# Mutating a nanobody against a CopY-family repressor

The surface this nanobody covered in the models was made of short helical stretches, adjoining loops and part of a strand, with charged side chains set among hydrophobic ones. It belongs to a CopY-family transcriptional repressor from Armatimonadota, and the sequence may represent a single domain.

Target: MIGSGLSRREREIVDILHRLGKSTAAEVHEAMTDAPSYSAVRSILRILEEKGHIRHEEDGKRYVYLPAEPRQAAAKSALNQVVQTFFGGSLEGMVRTFLSGDETTVSDEELNRLSAIIEQAKAKDKP

Starting nanobody (VHH): QVQLVESGGGLVQPGGSLRLSCVASGFTVSDYGMVWFRQAPGKEREFVAGVLYSGGLTYYADSVKGRFTVSRDDAKNTVYLQMNSLKPEDTGVYYCKRLDEDEETSLWGQGTQVTVSS

Residues are numbered sequentially along each chain, not by an antibody scheme. All structures and outcomes here are in silico predictions, with binding judged by a model's score for the interface rather than by experiment.

Initially, the binder's CDR2 lay over the target's Leu20, Glu27 and Val64, CDR3 reached Thr24, Ala26, Glu30 and Tyr38, and CDR1 met Lys61 and Arg62. Each variant was built on the best design so far, called the baseline, and compared with it. Mutations always refer to the binder.

## The loops around the target's Glu27 and Arg62

L52V in CDR2 with D100Y in CDR3 gave a large predicted loss. The binder's Leu52 had rested against the target's Leu20 and Glu27, while Asp100 only grazed the surface. The variant could not be placed reliably, so its contacts offered no explanation.

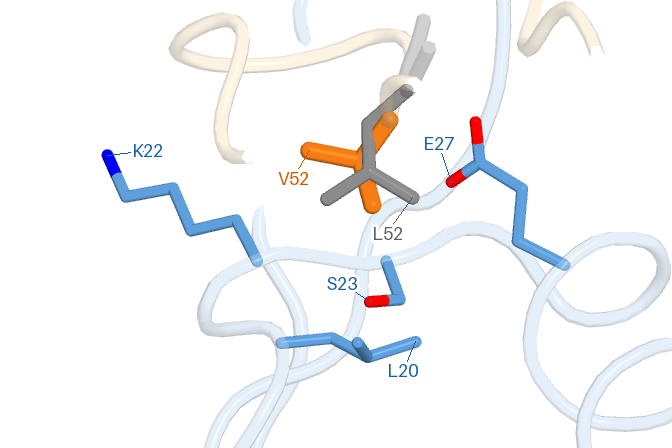
L52V near the target's Leu20 and Glu27, with the old side chain gray, the new one orange and target residues blue. Each close-up shows one of several predicted models, with close polar atoms joined by dashes; the text counts only contacts that most of the models share.

Y32E in CDR1 and L99Y in CDR3 ranked far lower. The binder's Leu99 had fitted against the target's Ala26, Glu27 and Glu30, and Tyr32 had brushed Arg62. A tyrosine may be too bulky at 99, but no dependable pose emerged to show it.

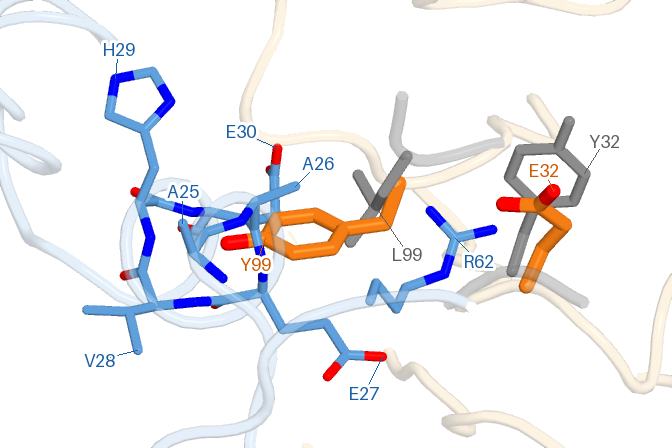
L99Y and Y32E overlaid on the baseline pose, near the target's Ala26, Glu27, Glu30 and Arg62.

With Y53Q and Y59L in CDR2, predicted binding was much weaker and the pose uncertain. The binder's Tyr53 had lain against the target's Thr24, Asp59, Arg62 and Val64, hydrogen bonding to Asp59 and, through its backbone, to Glu27. The binder's Tyr59 had covered the target's Leu20. Losing both rings plausibly removed too much contact surface.

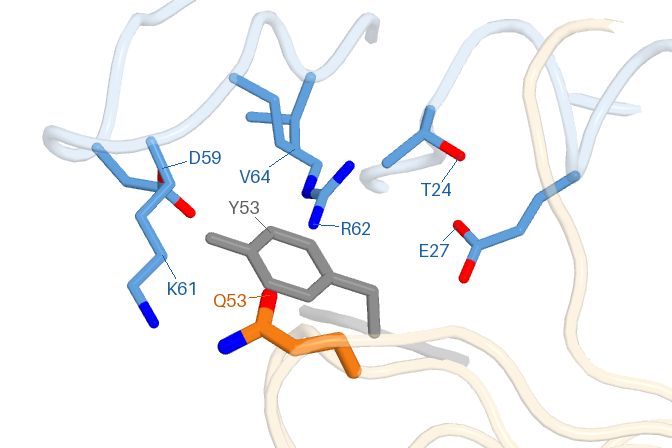
Y53Q overlaid on the baseline pose, among the target's Thr24, Asp59, Arg62 and Val64.

Y32E paired with S54Y in CDR2 was far inferior by the score. Both positions went from marginal contact to real interactions: Glu32 formed a salt bridge with the target's Arg62, and Tyr54 hydrogen bonded to its Lys22. However, the binder's Asp31 lost its backbone hydrogen bond to Arg62, and Glu101 let go of the target's Thr24. The new contacts apparently cost more than they supplied.

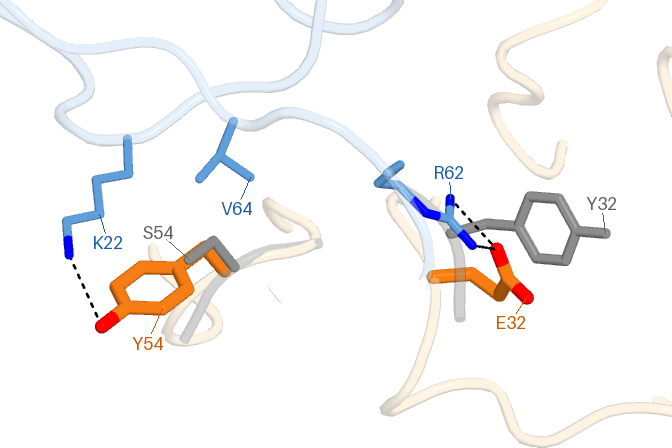
S54Y and Y32E beside the target's Lys22, Arg62 and Val64.

## CDR3 and the target's Ala26 and Tyr38

K97Y, L99V and E101F, all in CDR3, brought a large predicted loss and no trustworthy pose. The binder's Lys97 had formed a salt bridge with the target's Glu30, with Leu99 alongside. Glu101 had hydrogen bonded to the target's Thr24, Tyr38 and Ala26 backbone, which a phenylalanine side chain cannot do.

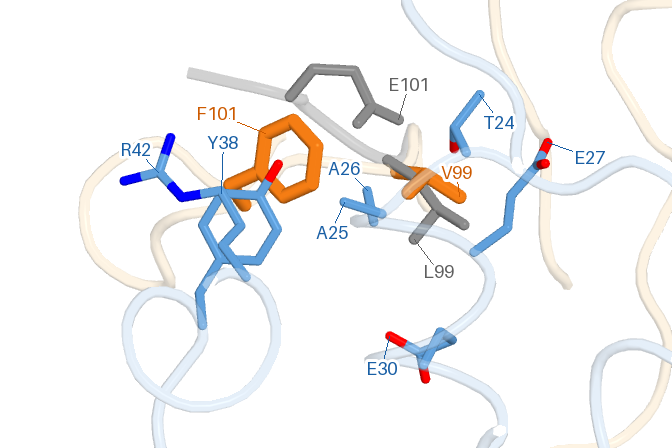
E101F and L99V overlaid on the baseline pose, near the target's Thr24, Ala26, Glu30 and Tyr38.

The combination of L57M in CDR2 with L99F and E104D in CDR3 ranked far lower, with its placement unresolved. Of the replaced residues, only Leu99 had made substantial contact, so crowding against the target's Ala26, Glu27 and Glu30 is one possible cause.

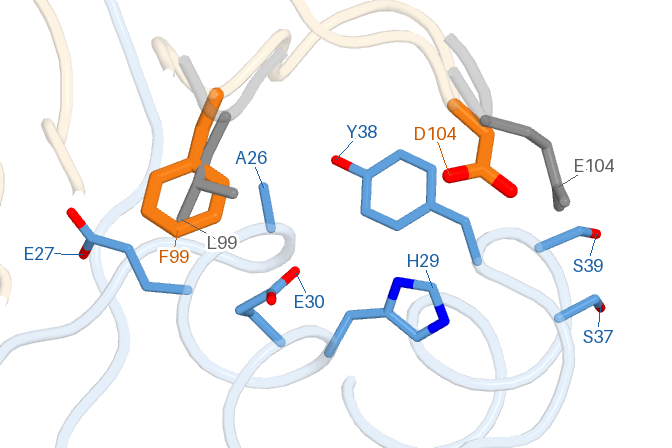
L99F and E104D near the target's Ala26, Glu30, Tyr38 and Ser39.

L57I with E104I gave a predicted gain and became the baseline. The old side chains had skimmed the target, Leu57 at Leu20 and Glu104 at Tyr38 and Ser39, and neither isoleucine kept a lasting contact. Instead, the binder's Glu103 settled against the target's Tyr38 and hydrogen bonded to the backbone of Tyr38 and Ser39. The benefit may have been indirect, through a repositioned CDR3.

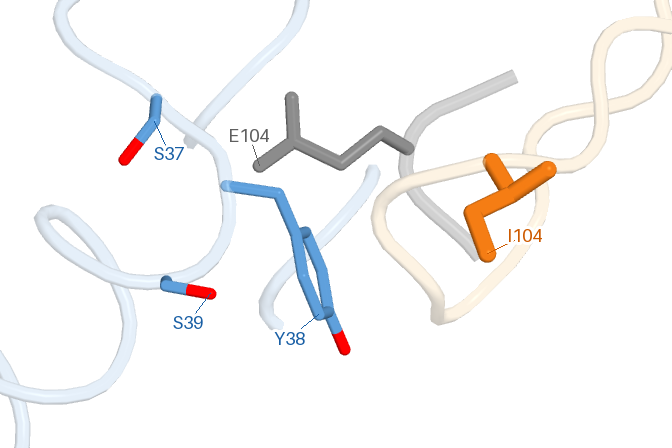
E104I beside the target's Ser37, Tyr38 and Ser39.

## CDR2 and CDR3 across the site

Y53I and S54Q made predicted binding much weaker, and the model found no reliable arrangement. The binder's Ser54 had contributed little, but isoleucine offers neither the flat ring nor the hydroxyl that Tyr53 had presented to the target around Asp59 and Arg62.

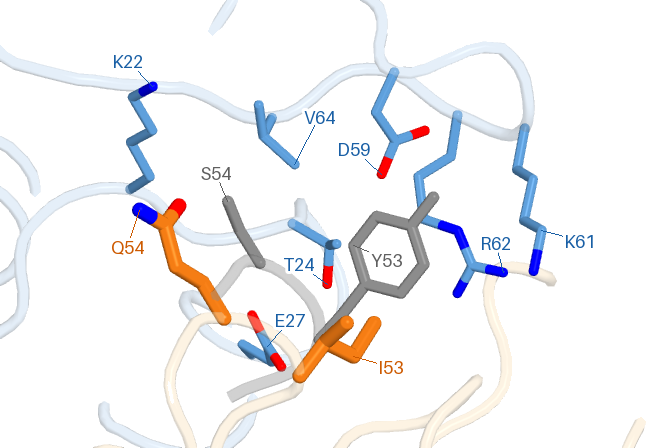
Y53I and S54Q near the target's Lys22, Asp59, Arg62 and Val64.

A variant carrying Y59G, D100K and D102R was far inferior by the score. Glycine gave up the contact with the target's Leu20. Lys100 and Arg102 engaged the target's Tyr38 more than the aspartates had, but Arg102 sat near its Arg42, where like charges would repel. The binder's Glu101 also lost its hydrogen bonds to the target's Ala26 and Tyr38.

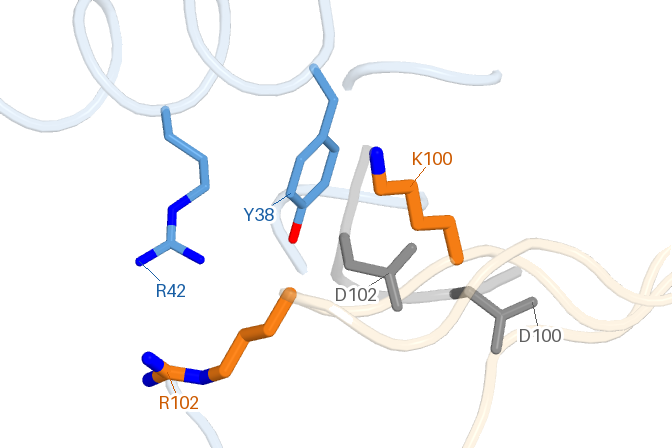
D102R and D100K beside the target's Tyr38 and Arg42.

Y59M with D102S produced a large predicted loss. Methionine still lay against the target's Leu20, and serine, like the aspartate, hardly reached its Tyr38. The binder's Glu103 lost its hydrogen bond to the Tyr38 backbone, but such modest changes do not readily explain the size of the drop.

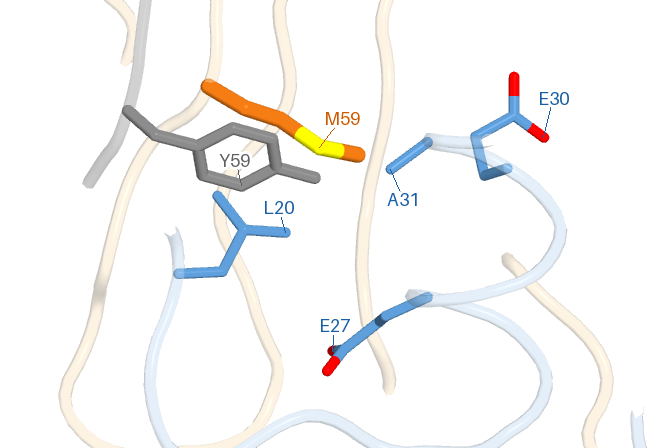
Y59M near the target's Leu20, Glu27, Glu30 and Ala31.

E101D and D102E ranked lower. Asp101 kept the hydrogen bonds to the target's Ala26 and Tyr38 but no longer reached Thr24 or Arg62, consistent with a side chain one carbon shorter. Glu102 made no steady contact, and the binder's Glu103 lost its bonds to the target's backbone.

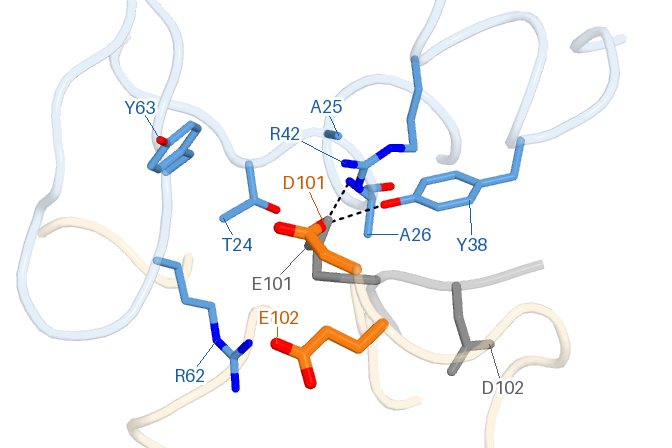
E101D and D102E near the target's Thr24, Ala26, Tyr38 and Arg62.

With S54V, I57V and Y59W in CDR2, predicted binding was stronger, and all three were carried into the new baseline. Val54 nestled against the target's Lys22 and Val64, which serine had only brushed. Trp59 covered the target's Leu20 and extended to Glu30, while Val57 lightly touched Leu20. The added nonpolar contact probably outweighed what disappeared: the binder's Tyr32 contact with Arg62 and its Lys97 salt bridge with Glu30. No single mutation could be credited.

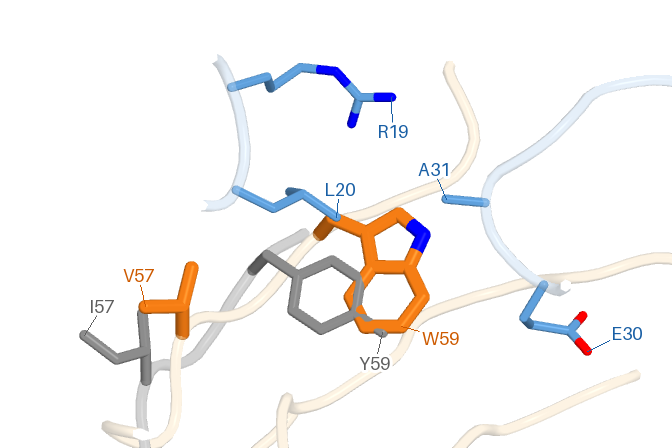
Y59W and I57V near the target's Arg19, Leu20, Glu30 and Ala31.

## Polar contacts and their hydrophobic neighbors

V35N in CDR1, together with E101D and E103Y, ranked far lower. Asn35 hydrogen bonded to the target's Glu30, the binder's Lys97 regained its salt bridge there, and Asp101 paired with the target's Arg62. Yet position 101 lost its side-chain bonds to Thr24, Tyr38 and the Ala25 and Ala26 backbone, and Tyr103 traded the Ser39 bond for contact with Tyr38. The new salt bridges seemingly could not replace that network.

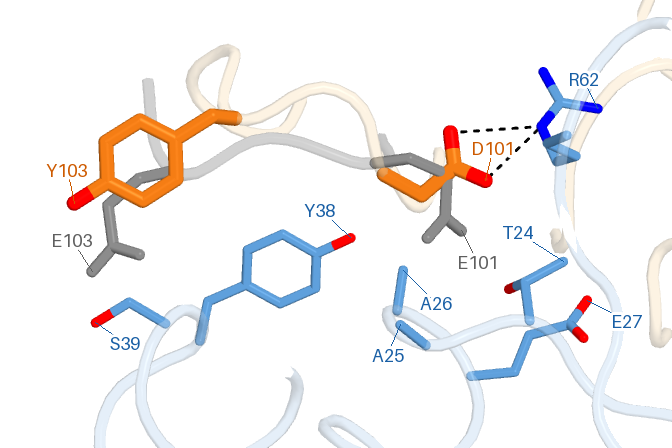
E101D and E103Y near the target's Thr24, Ala26, Tyr38, Ser39 and Arg62.

D31P, V57L and E103P led to a large predicted loss, leaving the pose in doubt. The prolines removed carboxylates that had engaged the target's Lys61 and Ser39 backbone, and may also have distorted the loops. Leu57 merely restored the starting residue.

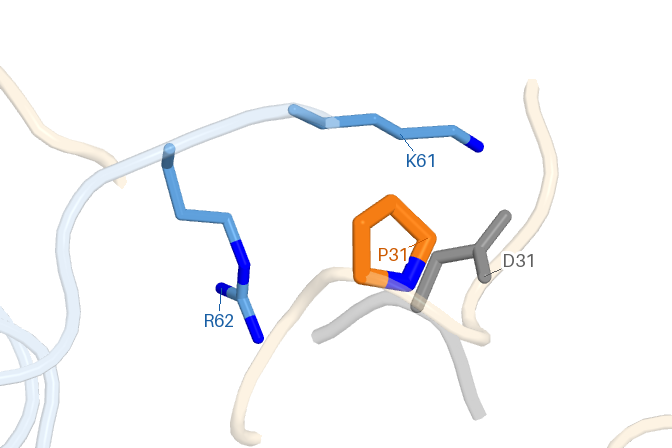
D31P beside the target's Lys61 and Arg62.

L52V with K97Q was inferior by the score. Val52 still contacted the target's Leu20 and Glu27, and position 97 had no stable contact before or after. The binder's Val54 slipped off the target's Val64 and Glu103 lost its Ser39 bond, suggesting a small shift in fit.

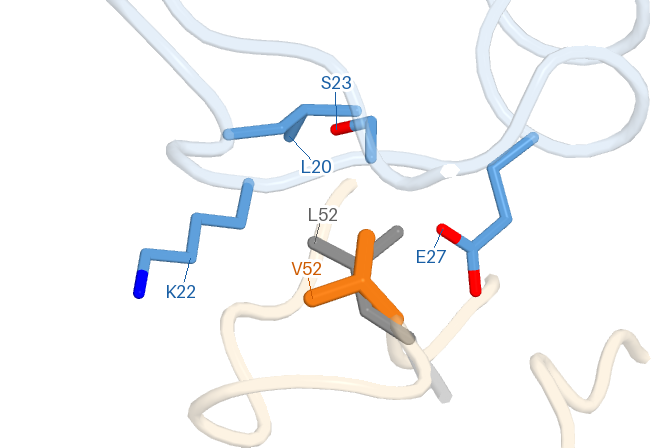
L52V near the target's Leu20, Lys22, Ser23 and Glu27.

For L52R, V54D and E101D, predicted binding was much weaker, with no credible pose. Charges replaced the hydrophobic side chains that had met the target's Leu20 and Val64, where burying them would probably be costly, and position 101 was shortened as well.

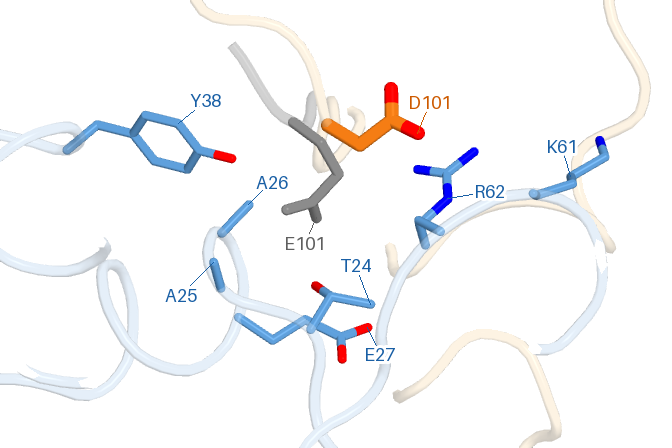
E101D overlaid on the baseline pose, near the target's Thr24, Ala25, Ala26 and Tyr38.

D100W and E101M ranked far lower and could not be positioned with confidence. Tryptophan added bulk where the binder's Asp100 had scarcely met the target. Methionine has roughly glutamate's length but lacks the carboxylate that had bonded to the target's Thr24, Tyr38 and nearby backbone.

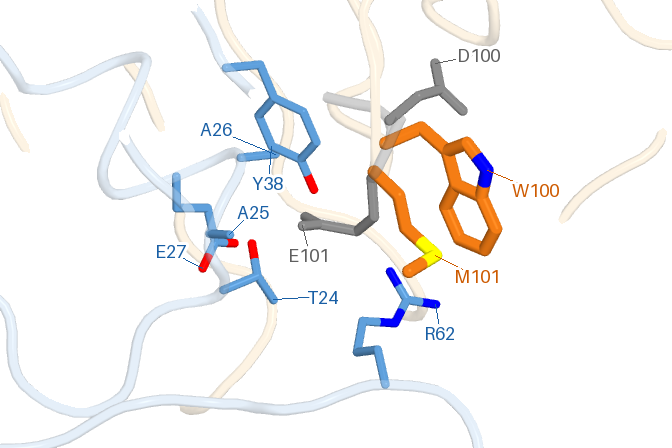
E101M and D100W near the target's Thr24, Ala26, Tyr38 and Arg62.

## The interface as a whole

The best design carried S54V, L57V, Y59W and E104I. It ranked far higher than the start, and its predicted interface was confident.

Final nanobody: QVQLVESGGGLVQPGGSLRLSCVASGFTVSDYGMVWFRQAPGKEREFVAGVLYVGGVTWYADSVKGRFTVSRDDAKNTVYLQMNSLKPEDTGVYYCKRLDEDEITSLWGQGTQVTVSS

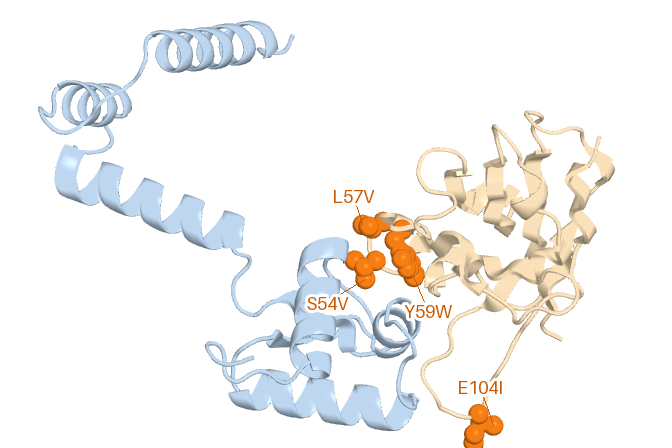
The final complex, with the target pale blue, the binder pale orange and side chains that differ from the start shown as orange spheres.

Because mutations always came in groups, preferences at single positions remain inferences. The predictions favor a largely hydrophobic CDR2: Leu52 and Trp59 over the target's Leu20, a compact Val54 against its Lys22 and Val64, and Tyr53 between its Thr24, Asp59 and Arg62. The binder's Leu99 and framework Phe37 and Phe47 add nonpolar contact around the target's Glu30.

The favored polar contacts are the binder's Asp31 with the target's Lys61, Glu103 with the Ser39 backbone, and especially a full-length Glu101 bonded to Thr24, Tyr38 and the Ala25 and Ala26 backbone. Every variant that replaced Glu101, Tyr53, Leu52 or Leu99 ranked lower.

The predictions also argue against aromatic bulk at binder position 99, charge at 52 and 54, positive charge near the target's Arg42, and new salt bridges that come at the expense of the Glu101 hydrogen bonds.